User: An exposed glutamate on a helix of the target, ribosomal protein eL8/eL30/eS12/Gadd45 domain-containing protein, sits against a nanobody's CDR2. These are the sequences, each numbered sequentially, without antibody numbering.

Target: MNLQNLGLLKKAGKIIVGRKAIKYKKKKIKLIILARDLSYRSRRDIQLFAEKNGIDIIIGPTMSEIGEALGSRPVGIIGVCGPYHSLILRK

Starting nanobody: EVQLVESGGGLVQAGGSLRLFCAASGFTFELIRMAWLRQAPGKRREWVALIYSLGDTNYADSVKDRFTISRDNAKNTVSLQMNSLKPEDTAIYFCARYFFQRFDLWGQGTQVTVSS

Structure prediction before any mutation:
Amino acid sequence: MNLQNLGLLKKAGKIIVGRKAIKYKKKKIKLIILARDLSYRSRRDIQLFAEKNGIDIIIGPTMSEIGEALGSRPVGIIGVCGPYHSLILRK
Amino acid sequence: EVQLVESGGGLVQAGGSLRLFCAASGFTFELIRMAWLRQAPGKRREWVALIYSLGDTNYADSVKDRFTISRDNAKNTVSLQMNSLKPEDTAIYFCARYFFQRFDLWGQGTQVTVSS
Repeated sequence: MNLQNLGLLKKAGKIIVGRKAIKYKKKKIKLIILARDLSYRSRRDIQLFAEKNGIDIIIGPTMSEIGEALGSRPVGIIGVCGPYHSLILRK
Repeated sequence: EVQLVESGGGLVQAGGSLRLFCAASGFTFELIRMAWLRQAPGKRREWVALIYSLGDTNYADSVKDRFTISRDNAKNTVSLQMNSLKPEDTAIYFCARYFFQRFDLWGQGTQVTVSS
């Protein structure tokens, strides 16, 4: 995953952080990124939510790595509003 | 490399059964919705069955109660059990993944022919 592009999307207002915000804004979210060190229970809860709403999921890096890319504390769950191919596709 | 490979097709008499298999590789299979689609001669590809990552399923009305989709996350496989087969079930059957808001990856397909 391209962490520099994640930071740019945050600055453009295209990143939603946290479980509550993602559920509130579900219609705008195209992709959910789960930290690879997210607990199994949290991962499973978000898998169920995403499937019910037709949202794609990927495993990203650790919570600390995501937090650093966003200029924030460690983050386990983020949503992407809009095109996300640049985060996933090979450089 | 991301890849799907179907198998298990063949010729079967009406009323018979077949089981199709799909082997997946190159992606985090346990997070991905998977499907079977089919294409009869001269017709458009149509959706048959869908299985969600946690096991929930949906079926096209034409196959409901006759077909069962299942997955094995340990083996990275999707299966389609087809019972009470009819001549109109004759088609090439494709395993597909749903990602990027579409069915973005397909196998080569496996032929199922149901004779009367």

How do they meet?

Model: Nothing here is measured; all structures and binding effects are model predictions. CDR2 covers the target's helix at Gln47, Leu48 and that glutamate, Glu51. CDR1 forms salt bridges with target Arg43 and Asp56, while CDR3 reaches target Asp56, Ile58 and the region around His85.

User: Can I order p.Tyr52Lys + p.Ser53Met + p.Phe100Leu without losing binding?

Model: Yes, predicted binding improves greatly, making this candidate the incumbent. Binder Met53 trades serine's side-chain hydrogen bonds for packing against target Gln47, Ala50, Glu51 and Ile57, keeping the backbone bond to Glu51. Binder Lys52 rests on that glutamate as tyrosine did. In CDR3, Leu100 retains target Asp56 and His85 but releases Tyr84, Ile88 and Leu89. Methionine's reach plausibly helps, though no mutation is tested alone.

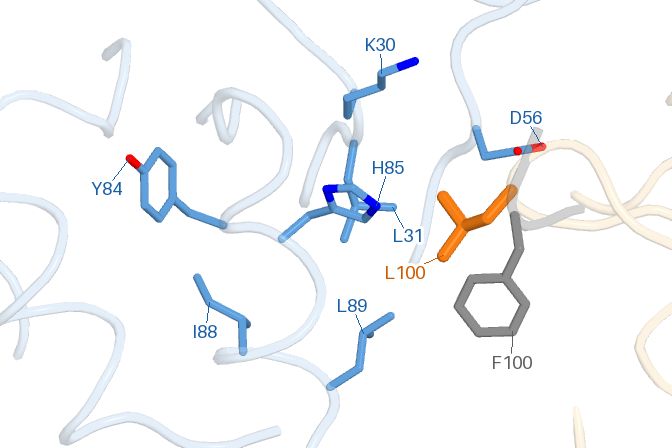
The p.Phe100Leu mutation, old side chain gray and new orange, with target residues including Asp56 and His85 in blue. These views use one predicted model apiece and draw its polar contacts as dashes; the discussion ignores those that don't recur across predictions.

User: Does p.Asp56Asn + p.Tyr98Gly reduce the hold on the target?

Model: Yes, the predicted hold is reduced. Binder Asn56 gains a hydrogen bond to target Glu51, and CDR3 position 98 only grazes target Asp56 before and after. These contacts don't explain the loss; glycine might loosen the loop.

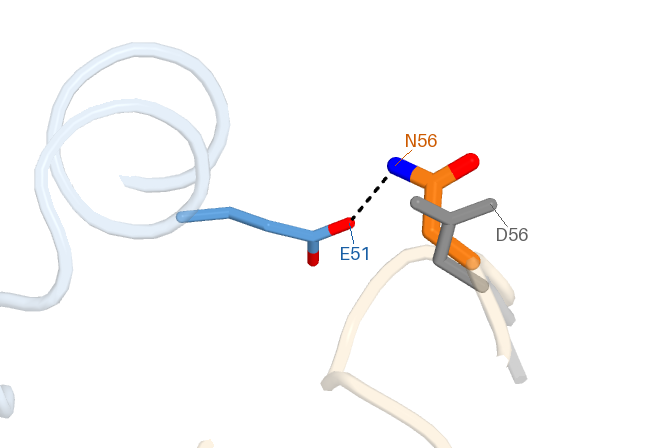
The p.Asp56Asn mutation beside target Glu51.

User: Which way does binding move with p.Leu31Ile + p.Leu54Arg + p.Phe99Val?

Model: Sharply downward in the prediction, with no reliable pose. In the incumbent, binder Leu31 lies on target Gln47, Ile57 and Ile59, binder Leu54 on the helix, and binder Phe99 on target Leu31, Asp56 and Ile58. Reshaping, charging and shrinking these hydrophobic side chains together may remove too much fit.

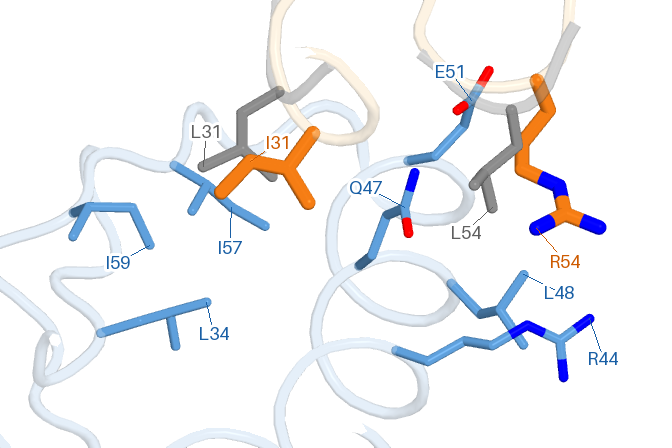
The p.Leu31Ile and p.Leu54Arg mutations with target Gln47, Leu48, Glu51 and Ile59.

User: Would p.Arg33Ser + p.Gly55Tyr + p.Leu100Trp bind weaker or stronger than the incumbent?

Model: Much weaker, the model suggests, and it cannot place the nanobody with confidence. Serine cannot replace binder Arg33's salt bridge to target Asp56. The new rings might also crowd the edges, where binder Gly55 skims target Glu51 and binder Leu100 meets target His85.

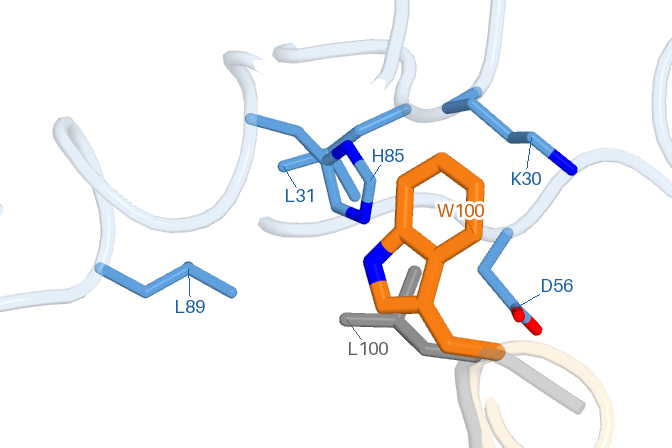
The p.Leu100Trp mutation overlaid on the incumbent's pose, near target Asp56, His85 and Leu89.

User: Is p.Leu31Tyr + p.Leu54Ser + p.Phe99Tyr safe to order?

Model: No, expect a large drop, with no dependable pose. All three binder positions become more polar. Serine offers little to cover target Leu48, and the tyrosines would bring hydroxyls toward the target's strand isoleucines, where burying them could be costly.

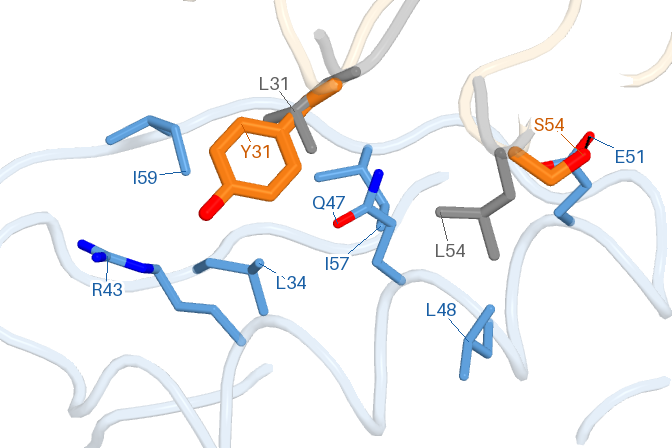
The p.Leu31Tyr and p.Leu54Ser mutations with target Gln47, Leu48, Ile57 and Ile59.

User: Does p.Lys52Thr + p.Phe99Tyr loosen the grip?

Model: Yes, severely in the model, which leaves the pose unresolved. Threonine lacks binder Lys52's length and positive charge beside target Glu51. Tyrosine adds a hydroxyl to the ring that sits on target Leu31 and Ile58. Either could be responsible.

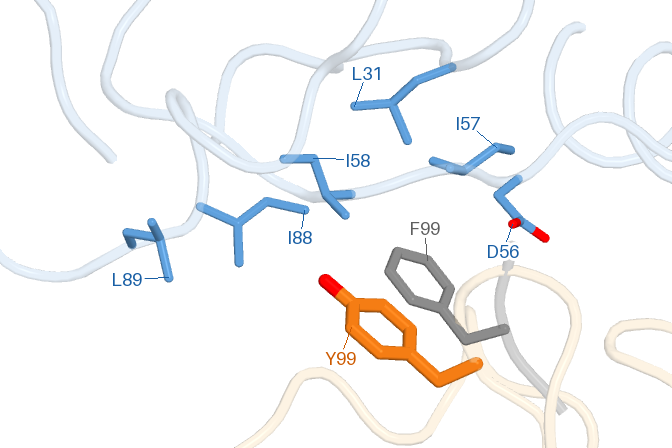
The p.Phe99Tyr mutation near target Leu31, Asp56 and Ile58.

User: What is the direction of change for p.Thr28Asp + p.Arg33Glu + p.Leu54Met?

Model: Predicted binding falls steeply, and no convincing pose emerges. Binder Thr28 is peripheral, and methionine keeps position 54 hydrophobic. The likeliest culprit is the charge reversal, which replaces binder Arg33's salt bridge with an acid that would face target Asp56.

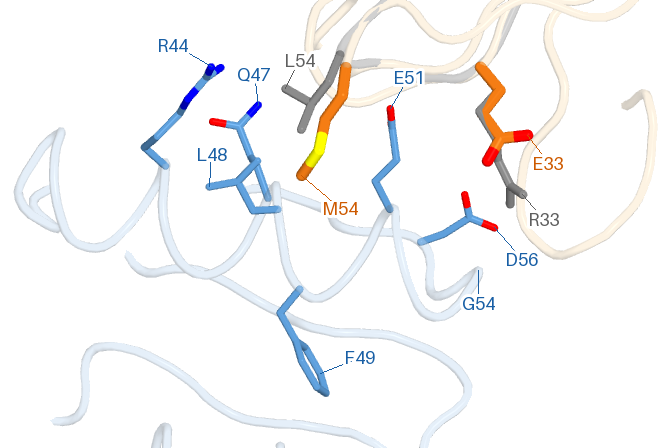
The p.Leu54Met and p.Arg33Glu mutations overlaid on the incumbent's pose, with target Leu48, Glu51 and Asp56.

User: Is p.Glu30Leu + p.Leu31Phe + p.Lys52Asp weaker or stronger?

Model: Weaker, by prediction. Binder position 30 loses its salt bridge to target Arg43, and binder Asp52 puts negative charge beside target Glu51. Binder Leu54 also loses its backbone bond to that glutamate. Gains, including binder Phe31 reaching target Leu34 and binder Arg33 pairing with target Glu51, apparently fail to compensate.

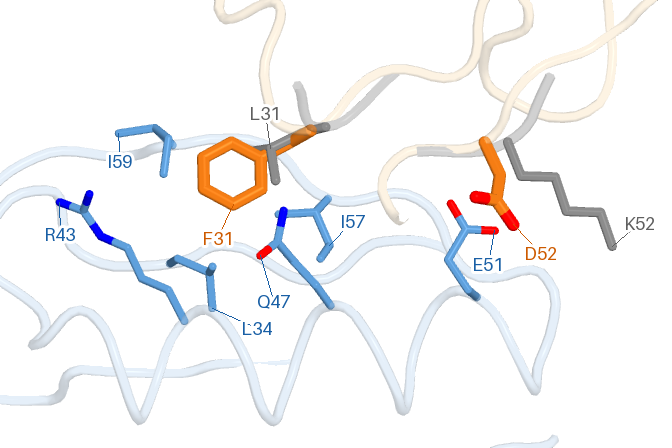
The p.Leu31Phe and p.Lys52Asp mutations with target Leu34, Glu51 and Ile59.

User: Can I order p.Glu30Tyr + p.Arg33Lys and keep binding?

Model: Yes, the model expects an improvement, and both mutations join the incumbent. Binder Tyr30 lies against target Arg43 in place of the salt bridge, and aromatic rings often suit arginine's flat, charged group. Binder Lys33 preserves the bridge to target Asp56. Their separate contributions are unknown.

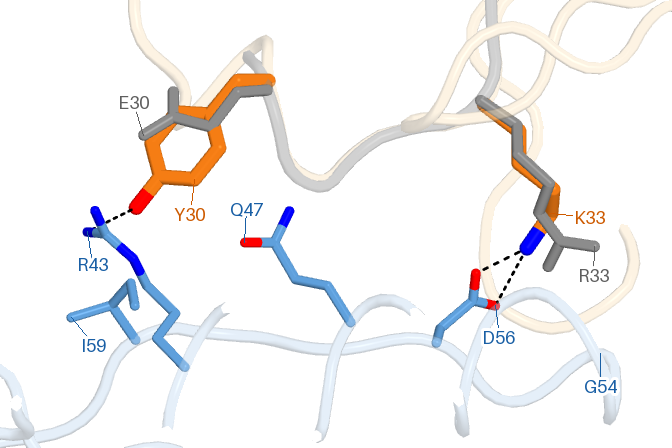
The p.Glu30Tyr and p.Arg33Lys mutations with target Arg43 and Asp56.

User: Is the hold reduced by p.Lys52Phe + p.Leu54Phe + p.Tyr98Val?

Model: Yes, the computed hold is far weaker, without a trustworthy pose. Binder Lys52 and Leu54 both lie against target Glu51, and rigid rings may fit poorly there while removing a favorable charge. Binder Tyr98 has little direct contact to lose.

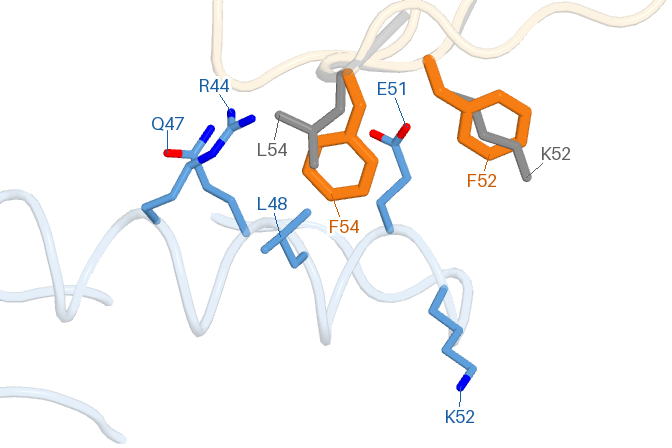
The p.Leu54Phe and p.Lys52Phe mutations overlaid on the incumbent's pose, with target Gln47, Leu48 and Glu51.

User: Does binding go up or down with p.Thr28Leu + p.Leu54Tyr?

Model: Far down, according to the model. Binder Leu28 now packs against target Ile59, and binder Tyr54 keeps leucine's contacts while adding a hydrogen bond to target Gln47. However, binder Met53 loses target Gln47, Ala50 and Ile57, suggesting that the larger ring unseats its neighbor.

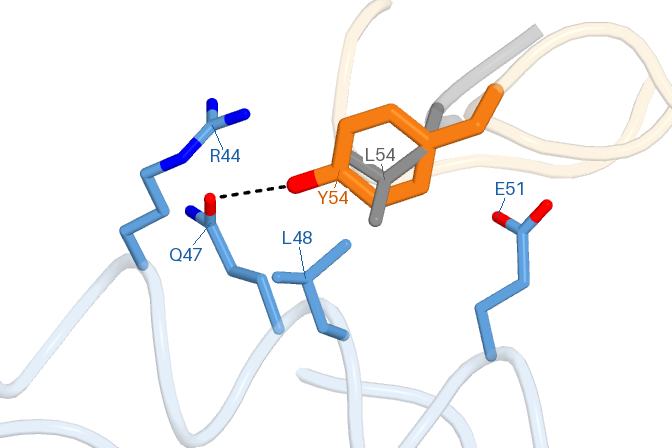
The p.Leu54Tyr mutation with target Gln47, Leu48 and Glu51.

User: Would p.Tyr30Ile + p.Leu54Pro + p.Tyr98Asn be weaker or stronger?

Model: Much weaker is the prediction, and the pose is uncertain. Proline lacks a backbone amide hydrogen, so it may disrupt binder Leu54's bond to target Glu51. Isoleucine removes the ring from target Arg43, while binder position 98 only brushes the target in the incumbent.

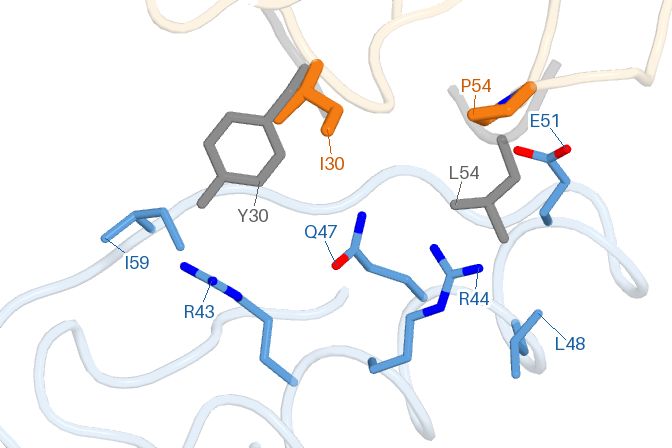
The p.Leu54Pro and p.Tyr30Ile mutations overlaid on the incumbent's pose, with target Arg43, Leu48 and Glu51.

User: Could I order p.Lys52Asn + p.Met53Val without sacrificing binding?

Model: No, modelled binding drops heavily. Binder Asn52 gains a hydrogen bond to target Glu51, but binder Val53 no longer reaches target Gln47, Ala50 or Ile57. Binder positions 53 and 54 both lose their backbone bonds to the glutamate. Short, branched valine probably cannot seat the loop as methionine does.

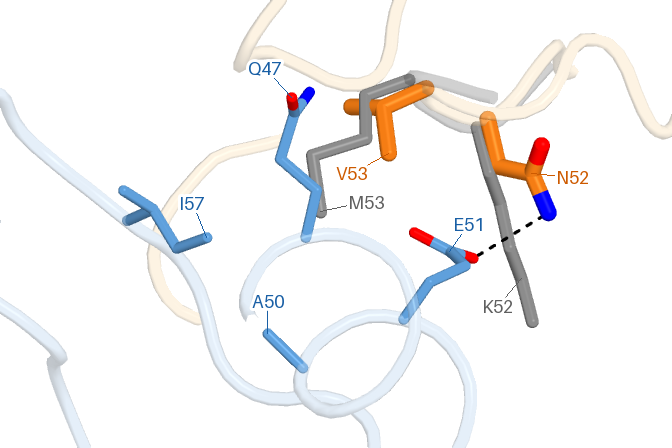
The p.Met53Val and p.Lys52Asn mutations with target Gln47, Ala50, Glu51 and Ile57.

User: Does p.Leu31Phe + p.Leu54Ile + p.Asp56Asn weaken the hold?

Model: Yes, it is predicted to weaken. Binder Phe31 gains target Leu34 but loses Ile58. Binder Ile54 keeps leucine's contacts, and binder Asn56 replaces repulsion from target Glu51 with a hydrogen bond. The contacts offer no clear explanation.

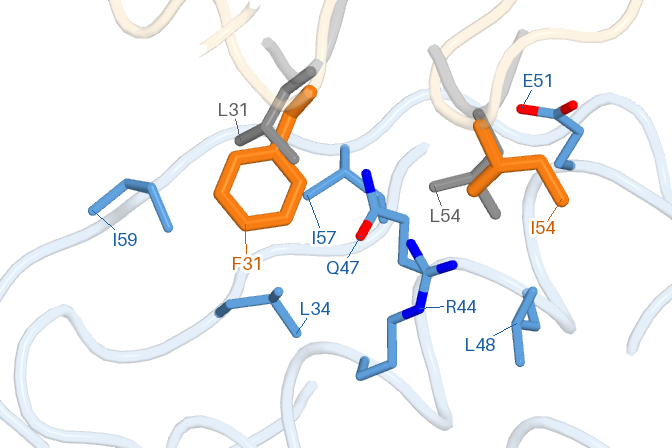
The p.Leu31Phe and p.Leu54Ile mutations with target Leu34, Gln47, Leu48 and Ile59.

User: Which direction does p.Tyr30Ile + p.Phe99Trp + p.Leu100Met take binding?

Model: Strongly downward, as computed. Binder Ile30 gives up target Arg43 for a backbone bond to Gln47, and binder Trp99 trades target Leu31 for Leu89. Binder Met100 keeps leucine's contacts, while binder Met53 slips off target Ala50. The lost packing may outweigh the gains.

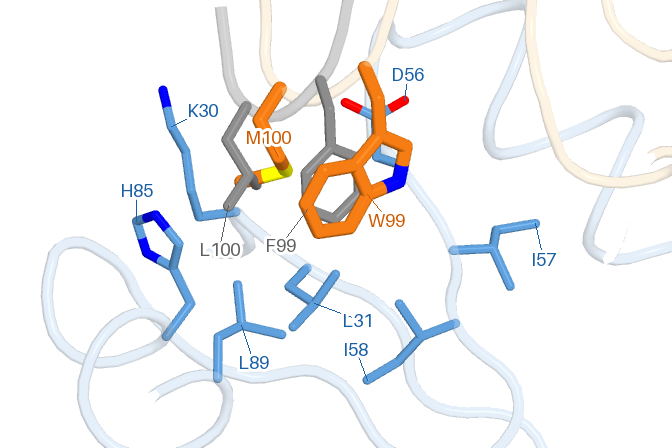
The p.Phe99Trp and p.Leu100Met mutations with target Leu31, Asp56, His85 and Leu89.

User: Would p.Asp56Ser + p.Asn58Thr + p.Phe103Tyr bind weaker or stronger?

Model: Stronger, the model predicts, so this candidate becomes the incumbent. Binder Ser56 removes a negative charge near target Glu51, while binder positions 58 and 103 make no lasting target contact before or after. Relieved repulsion is plausible but unproven: asparagine also removes that charge, yet its candidates, which carry other mutations, fare worse.

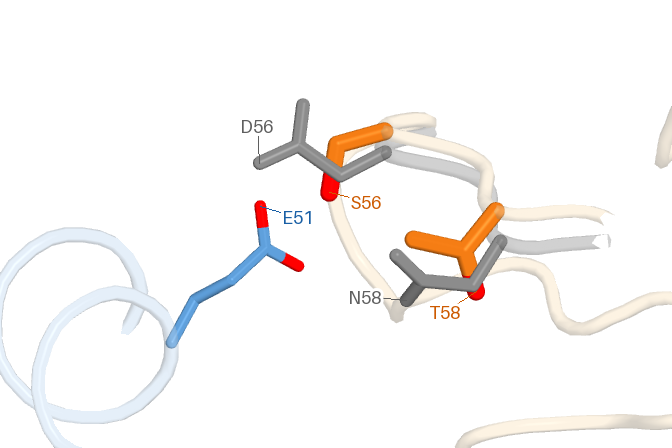
The p.Asp56Ser and p.Asn58Thr mutations with target Glu51.

User: Can I order p.Leu54Ala + p.Ser56Ala without worry?

Model: No, predicted binding falls a long way. Binder Ala54 keeps the backbone bond to target Glu51 but loses its packing on the helix, and binder Met53 lets go of target Gln47, Ala50 and Ile57. Binder position 56 remains marginal, so the missing leucine is the likelier cause.

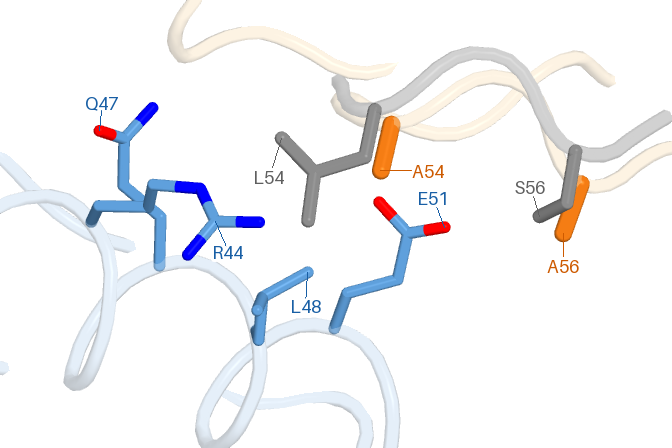
The p.Leu54Ala and p.Ser56Ala mutations with target Gln47, Leu48 and Glu51.

User: Which design comes out best, and what does this target want?

Model: The best carries p.Glu30Tyr + p.Arg33Lys + p.Tyr52Lys + p.Ser53Met + p.Asp56Ser + p.Asn58Thr + p.Phe100Leu + p.Phe103Tyr. It is predicted to bind far better than the start, with a confidently modelled interface.

Its sequence is: EVQLVESGGGLVQAGGSLRLFCAASGFTFYLIKMAWLRQAPGKRREWVALIKMLGSTTYADSVKDRFTISRDNAKNTVSLQMNSLKPEDTAIYFCARYFLQRYDLWGQGTQVTVSS

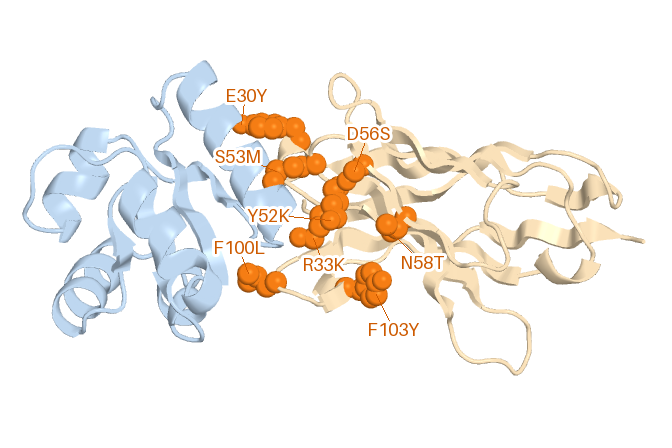
The final complex, target pale blue and binder pale orange, with side chains that differ from the start as orange spheres.

The predictions favor long, nonaromatic hydrophobic side chains on the target's helix: binder Met53 reaching target Ala50 and Ile57, binder Leu54 covering target Gln47 and Leu48, and both backbones bonding to target Glu51. They also favor binder Leu31 and Phe99 over the target's strand isoleucines, and binder Leu100 against target His85 with its backbone bonded to Asp56.

Around that core, they prefer a positive binder residue 33 for target Asp56, binder Tyr30 on target Arg43, and binder Lys52 and Ser56 near target Glu51. Since mutations come in groups, each preference is an inference. The predictions argue against acids facing the target's carboxylates, shortening binder Met53, replacing binder Leu31, Leu54 or Phe99, and gaining a hydrogen bond at the expense of hydrophobic packing.